The binder covered an exposed strand near the start of the target chain, the loop that follows it, and a neighbouring patch of helix. The target was 2-amino-4-hydroxy-6-hydroxymethyldihydropteridine diphosphokinase from Helicobacter, an enzyme of folate synthesis. All structures and binding effects described here were predicted by computer, and none was measured in a laboratory.

Target sequence: MRKLVLTRFFPYTTSSPKRLRNCFMLGIGGNLGDCLKRFESLFCKIIKDSRFVVLSTSPIYRNPAFGYVHQEDFWNATMQVSTNCGVVEVFRMIFYWERCFGRGRKREFKNAPRTLDVDLLWFNEMRLERRYLNLPHPQWSKRESVLIPLQYQNIL

Starting binder, a 91-residue minibinder: NNSDDDDADSDTIVIELLDPDDDDDSGGPKPLPVNVIYVKGGKRHSRLFIVRSLSDIDDVIDYARDAGGMSDKVLRQYKKILQLAYLLKNQ

Predicted complex (target, then binder):
Amino acid sequence: MRKLVLTRFFPYTTSSPKRLRNCFMLGIGGNLGDCLKRFESLFCKIIKDSRFVVLSTSPIYRNPAFGYVHQEDFWNATMQVSTNCGVVEVFRMIFYWERCFGRGRKREFKNAPRTLDVDLLWFNEMRLERRYLNLPHPQWSKRESVLIPLQYQNIL
Amino acid sequence: NNSDDDDADSDTIVIELLDPDDDDDSGGPKPLPVNVIYVKGGKRHSRLFIVRSLSDIDDVIDYARDAGGMSDKVLRQYKKILQLAYLLKNQ
């Protein structure tokens, strides 16, 4: 059963939009462990970093894992962020955030589902096609896991 | 005083919009099940609403308001999302 989940930080809309030089959209996802706590921890880490201003987030979209009886639901949300950082630095921060929350502190689960995935969906109006970075993200408009959260987000 | 802080609202209020698998188009409005969950005084509370009209959403929001710990701004955002979800389900 698909669910839309409204929580403390998903959705969120800033009361004081502070426009920095650049704006980007993240897609976040996970299907292992306590995804709500992990999404909240990511939100808190980004909003406390003075390089970033969180403008808005979507509610959380939960989708059942098809075909696998022992797999957890997928959790997906989107987050709009403003920054003075350039796109390369933002891309590096995404790898950092995934590492902070993408591995459990317990035993490692190598081929298991990811605990946190963070995608850069777009960065300003930038169009970029590189071997390891494509903007806008080529799948952003083809996935319900992105489109449904975006429908409910107050994008500023 | 530590257990007394459980009477202060926690950040655990959650509103779940359930998408029931209802492919039977009987021609009437499709209901939107909405579950409101919160913790107060160390106890978990849960209530299921069946939204059958836009006015039913006011009951959901009133219940969430009575649970406490959310600003009017947050409740208005929740209401807009519930309204949009219901309208999209019944388009």
């Amino acid at each position: 059963m698909r669910k839309l989940v409204l929580t403390r930080f998903f959705p969120y809309t800033t009361s004081s939009p502070k426009r920095l030089r650049n704006c980007f959209m993240l897609g976040i996802g996970g299907n292992l462990g306590d995804c709500l706590k992990r999404f909240e921890s990511l939100f808190c880490k980004i909003i406390k970093d003075s390089r970033f201003v969180v403008l808005s987030t979507s509610p959380i979209y939960r989708n059942p894992a098809f075909g696998y009886v022992h797999q957890e639901d997928f959790w997906n949300a989107t987050m709009q962020v403003s920054t003075n950082c350039g796109v390369v630095e933002v891309f590096r921060m995404i790898f950092y955030w995934e590492r902070c929350f993408g591995r459990g502190r317990k035993r490692e689960f190598k081929n298991a589902p990811r605990t946190l995935d963070v995608d850069l969906l777009w960065f300003n109006e930038m169009r970029l096609e590189r071997r390891y970075l494509n903007l806008p993200h080529p799948q952003w408009s083809k996935r319900e896991s992105v489109l449904i959260p975006l429908q409910y987000q107050n994008i500023l | 005083n530590n257990s007394d802080d459980d009477d202060a609202d926690s950040d655990t209020i959650v509103i779940e919009l359930l998408d029931p698998d209802d492919d039977d188009d009987s021609g009437g409005p499709k209901p939107l099940p909405v579950n409101v969950i919160y913790v107060k005084g160390g106890k978990r509370h849960s209530r299921l609403f069946i939204v059958r009209s836009l006015s039913d959403i006011d009951d959901v929001i009133d219940y969430a308001r009575d649970a406490g710990g959310m600003s009017d701004k947050v409740l208005r955002q929740y209401k807009k999302i519930l309204q949009l979800a219901y309208l999209l389900k019944n388009q």

The binder's first strand paired with the target's strand, with binder Ile15 and Leu17 hydrogen-bonding through their backbones to target Leu6 and Leu4. Its second helix lay across target Leu6, Pro11, Pro59 and Tyr152. Each round made replacements in the best binder so far, called the parent sequence.

## Round 1: position 77

Predicted affinity for Gln77→Arg was essentially unaltered, and the parent sequence stayed. In the binder's second helix, glutamine had rested on target Pro11 and hydrogen-bonded to Thr13. The longer arginine lay against target Tyr12 and bonded to the Thr13 backbone, apparently an even exchange.

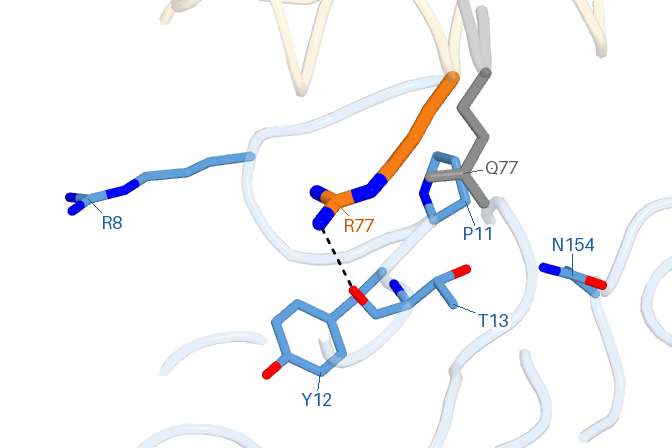
Gln77→Arg near target Pro11, Tyr12 and Thr13, with the old side chain gray, the new one orange and target residues blue. Each close-up shows one of several predicted models, with close polar atoms joined by dashes; the text counts only contacts that most of the models share.

## Round 2: positions 16, 17 and 85

Against the parent sequence, Glu16→Lys/Leu17→Ile/Ala85→Leu came out far worse in predicted binding and was dropped. No reliable bound arrangement emerged. Lysine reversed a charge that had paired with target Arg62, isoleucine altered the strand residue against target Leu4, and leucine added bulk where the helix met target Tyr152. This round could not separate their effects.

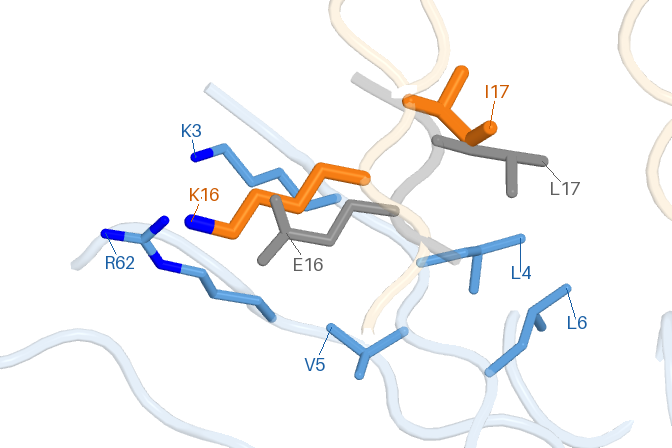
Glu16→Lys and Leu17→Ile beside target Lys3, Leu4, Val5, Leu6 and Arg62.

## Round 3: positions 15, 17 and 85

The Ile15→Gln/Leu17→Met/Ala85→Gln variant was predicted to underperform the parent sequence by a wide margin and was set aside. The binder slid along the target strand: position 15 now paired with Leu4 instead of Leu6, and position 17 with Arg2 instead of Leu4. Binder Gln85 still touched target Tyr152, but binder Tyr78 lost its hold on target Thr7 and Pro11. The slip probably did harm, though no single replacement could be blamed.

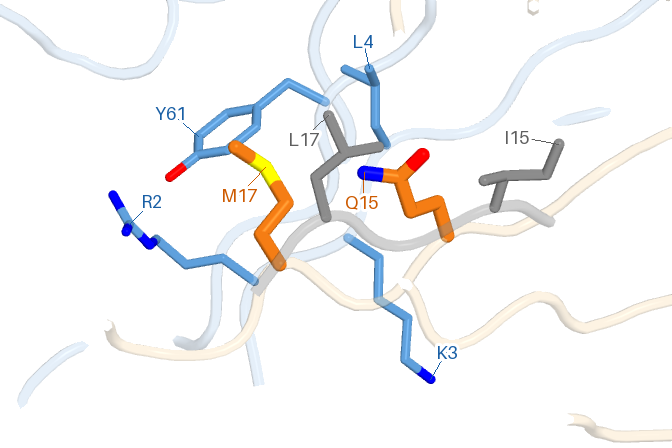
Ile15→Gln and Leu17→Met near target Arg2, Lys3, Leu4 and Tyr61, with the old binder laid onto the new pose.

## Round 4: positions 16, 18 and 85

With Glu16→Gln/Leu18→Arg/Ala85→Leu, modelled association deteriorated, so the parent sequence remained. Neutral Gln16 touched target Met1 in place of the salt bridge to Arg62. In the binder's adjoining loop, Arg18 traded leucine's packing on target Met1 and Lys3 for a backbone hydrogen bond to Arg2. Binder Leu85 reached target Leu4 as well as Tyr152, while binder Ile81 left target Pro59. Any of these changes might have contributed.

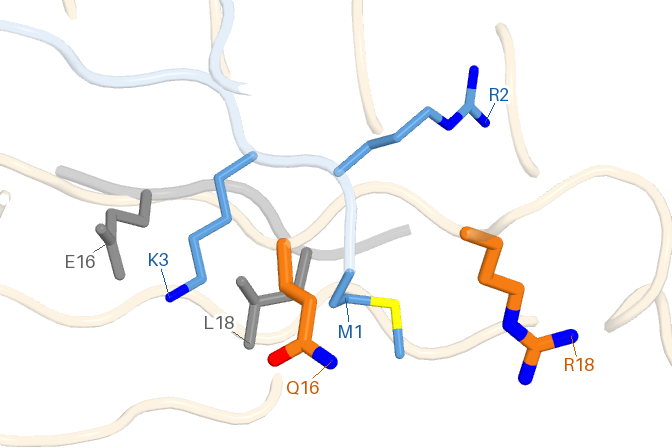
Glu16→Gln and Leu18→Arg near target Met1, Arg2 and Lys3, with the old binder laid onto the new pose.

## Round 5: position 78

Next came Tyr78→Glu, which greatly worsened predicted binding and was discarded. This helix tyrosine had covered target Leu6 and Pro11 and hydrogen-bonded to the Thr7 backbone. With glutamate, the binder could not be placed with any certainty. A shorter, charged side chain was presumably a poor substitute for a ring on that nonpolar surface.

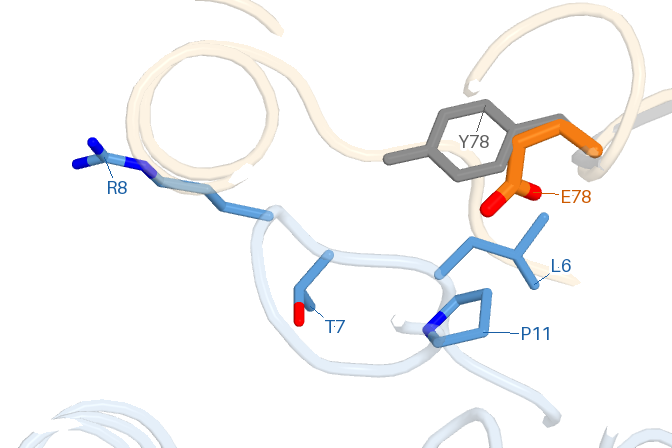
Tyr78→Glu near target Leu6, Thr7, Arg8 and Pro11, with the variant laid onto the earlier design's pose.

## Round 6: position 85

Predicted affinity for Ala85→Leu alone was severely compromised, and the parent sequence stayed. Leucine touched target Tyr152 just as alanine had, so the contacts offered little explanation. The helix may have sat too close to that ring to accept more bulk. This replacement could have accounted for the decline in rounds 2 and 4, although the milder loss in round 4 suggested that effects did not simply add.

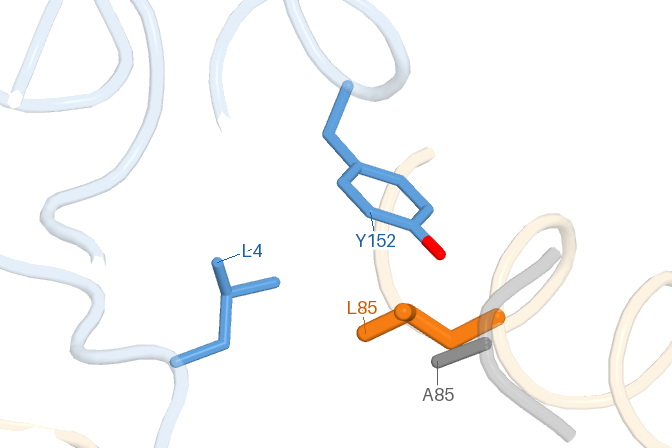
Ala85→Leu beside target Leu4 and Tyr152.

## Round 7: position 88

Compared with the parent sequence, Leu88→Val was about equivalent in computed binding and was not adopted. Near the end of the binder's helix, either side chain only grazed target Gln151 and Tyr152, so shortening it probably gave up little.

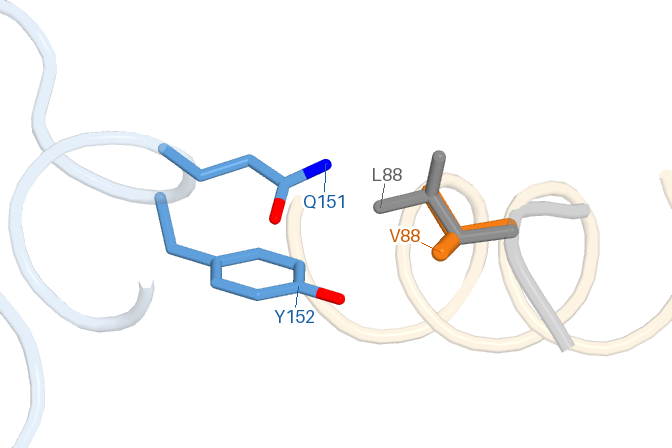
Leu88→Val beside target Gln151 and Tyr152.

## Round 8: position 85

The Ala85→Ile variant's predicted binding fell far below that of the parent sequence, which was retained. Isoleucine kept alanine's contact with target Tyr152 and added one with Leu4, yet the extra contact did not help. Every larger residue tried here had appeared in a lower-ranked design, suggesting that the space suited a small side chain.

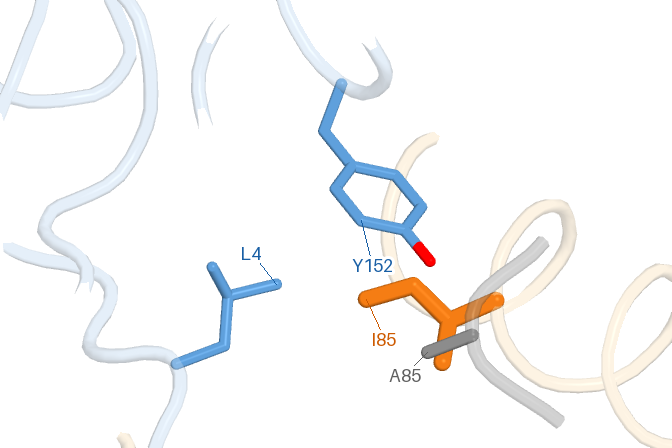
Ala85→Ile beside target Leu4 and Tyr152.

## Round 9: position 13

With Ile13→Ser, modelled association seemed to hold, and the parent sequence was unchanged. This binder loop residue merely brushed target Leu6 and Thr7, whether nonpolar or polar. Neighbouring binder Val14 gained packing on target Val5 and Thr7 without evident benefit.

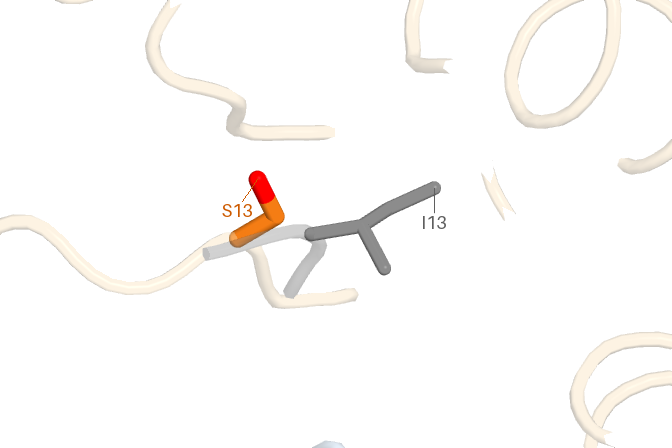
Ile13→Ser, with no target residue close enough to be drawn.

## Round 10: positions 12, 17 and 77

Then came Thr12→Asp/Leu17→Ile/Gln77→Arg, which improved predicted binding and became the parent sequence. Threonine had made no lasting contact from its loop, whereas aspartate formed a salt bridge with target Arg8, despite lying near the like-charged target Glu40. Binder Ile17 preserved the pairing and packing with target Leu4. Binder Arg77 lay on target Pro11 and Tyr12 and bonded to the Thr13 backbone. Binder Gly69 and Met70 also engaged target Arg8.

Since Gln77→Arg alone had been neutral, the new hold on Arg8 was a plausible source of the gain, but no variant isolated it.

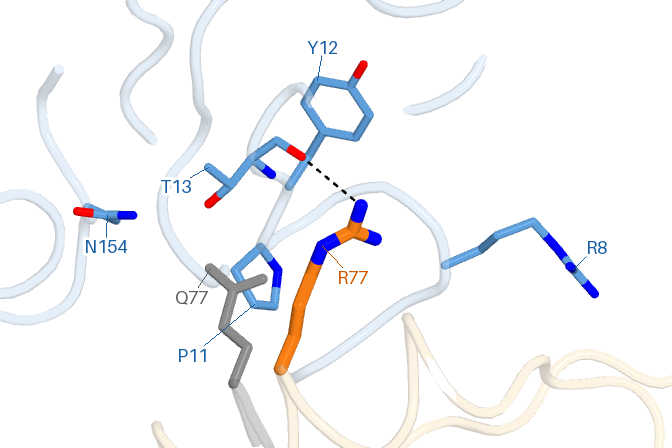
Gln77→Arg near target Arg8, Pro11, Tyr12 and Thr13.

## Round 11: position 19

Predicted affinity for Asp19→Gly was about the same, so aspartate stayed. Glycine gave up this loop position's packing and salt bridge with target Arg2 but kept the backbone hydrogen bond. The charge pair apparently added little, perhaps because water competed for it at the edge of the interface.

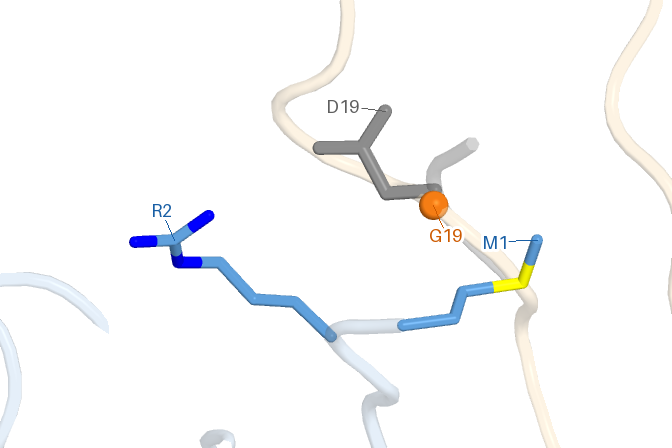
Asp19→Gly beside target Met1 and Arg2.

## Round 12: position 81

Relative to the parent sequence, Ile81→Phe was far worse in computed binding and was dropped. Phenylalanine touched the same target residues from the helix: Leu6, Pro11, Pro59 and Tyr152. However, the binder moved, its Arg77 leaving target Pro11 and its Asp19 losing the salt bridge to target Arg2. The rigid ring was probably too large for a hollow that isoleucine already filled.

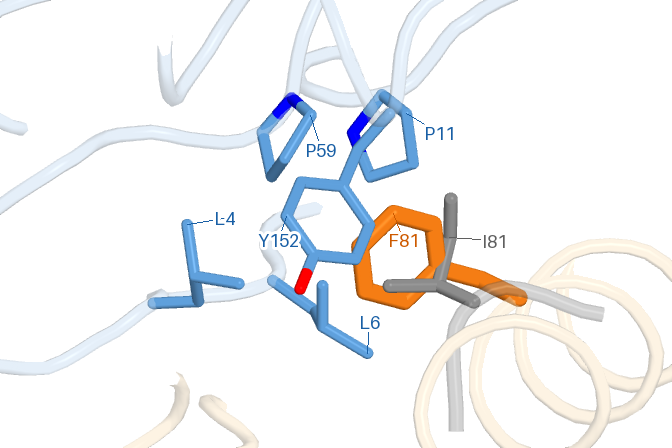
Ile81→Phe among target Leu4, Leu6, Pro11, Pro59 and Tyr152.

## Round 13: position 78

The Tyr78→Gln variant was predicted to underperform the parent sequence and was not kept. Glutamine retained contact with target Leu6 and the hydrogen bond to the Thr7 backbone, but no longer packed against Thr7 or Pro11. The salt bridge from binder Asp12 to target Arg8 also disappeared. Together with round 5, this suggested that the ring's broad surface mattered and that hydrogen bonding could not stand in for it.

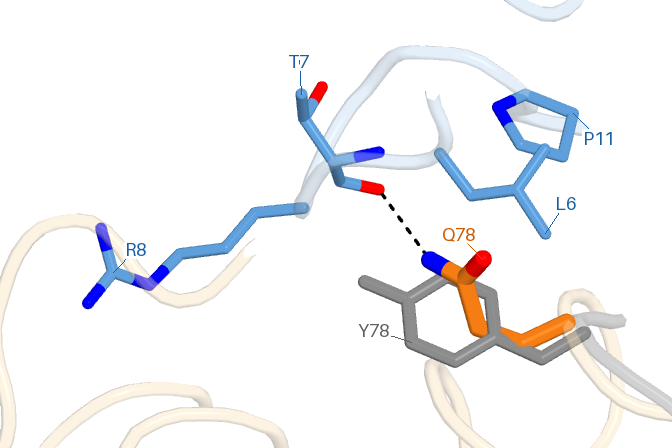
Tyr78→Gln near target Leu6, Thr7, Arg8 and Pro11.

## Round 14: position 20

With Pro20→Ile, modelled association improved, and this variant became the parent sequence. Proline, in the loop after the binder's strand, had only skimmed target Met1. Isoleucine packed against target Arg2 and Leu4 and formed a backbone hydrogen bond with Arg2. Unlike proline, it has an amide hydrogen to donate, which may have helped extend the strand pairing. The binder also shifted, with its Glu16 switching from target Lys3 to Arg62 and its Asp21 meeting target Arg2.

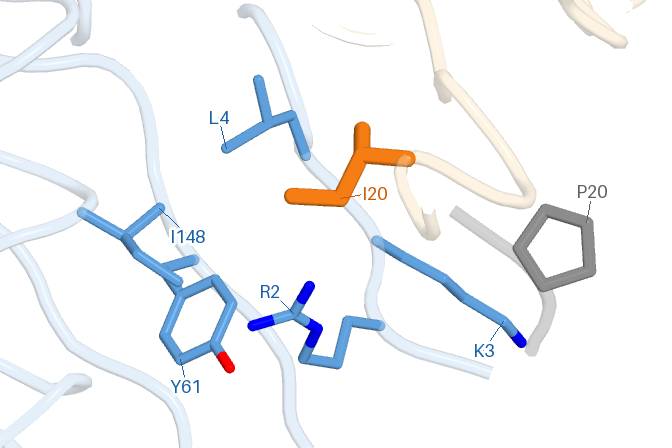
Pro20→Ile near target Arg2, Lys3, Leu4, Tyr61 and Ile148, with the old binder laid onto the new pose.

## Round 15: position 7

Next was Asp7→Trp, which left predicted binding roughly where it was and was not carried forward. In a binder loop, aspartate had scarcely reached target Arg8, while tryptophan settled against target Phe9 and Ile47. The contacts did not explain why this added nonpolar packing brought no gain.

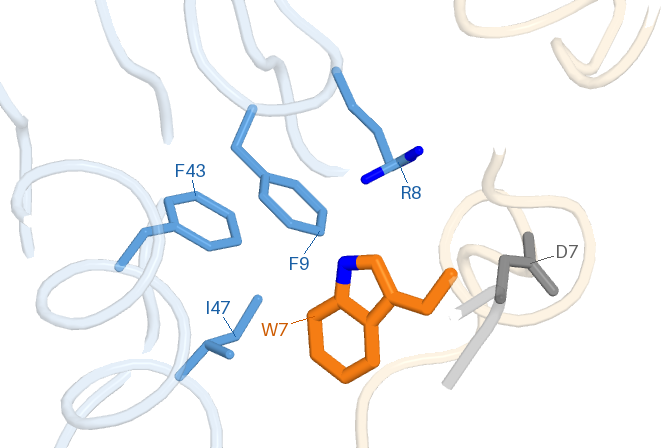
Asp7→Trp near target Arg8, Phe9, Phe43 and Ile47.

## The resulting binder

The best design came from round 14 and carried Thr12→Asp/Leu17→Ile/Pro20→Ile/Gln77→Arg. It was predicted to bind better than the starting binder, with a confidently modelled interface.

Final sequence: NNSDDDDADSDDIVIEILDIDDDDDSGGPKPLPVNVIYVKGGKRHSRLFIVRSLSDIDDVIDYARDAGGMSDKVLRRYKKILQLAYLLKNQ

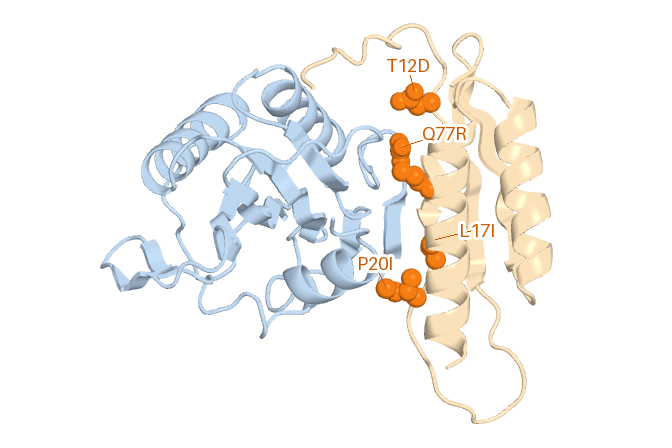
The whole final complex, with the target pale blue, the binder pale orange and side chains that differ from the start as orange spheres.

Along the target's strand, the predictions favored backbone pairing supported by nonpolar side chains: binder Ile15 on target Leu6, isoleucine or leucine at binder position 17 on target Leu4, and binder Ile20, in preference to proline, on target Arg2 and Leu4. Acidic binder residues 12, 16 and 21 met target Arg8, Arg62 and Arg2, although their individual worth was not established.

On the binder's helix, the predictions favored a close fit: tyrosine at 78 over target Leu6 and Pro11, a medium aliphatic side chain at 81 among target Leu6, Pro11, Pro59 and Tyr152, and alanine at 85 against target Tyr152. Binder positions 7, 13, 19, 77 and 88 tolerated the replacements tried. The predictions argued against added bulk at 81 or 85, against replacing the ring at 78 with a polar or charged side chain, and, more tentatively, against combinations that moved binder positions 15 and 17 off target Leu6 and Leu4.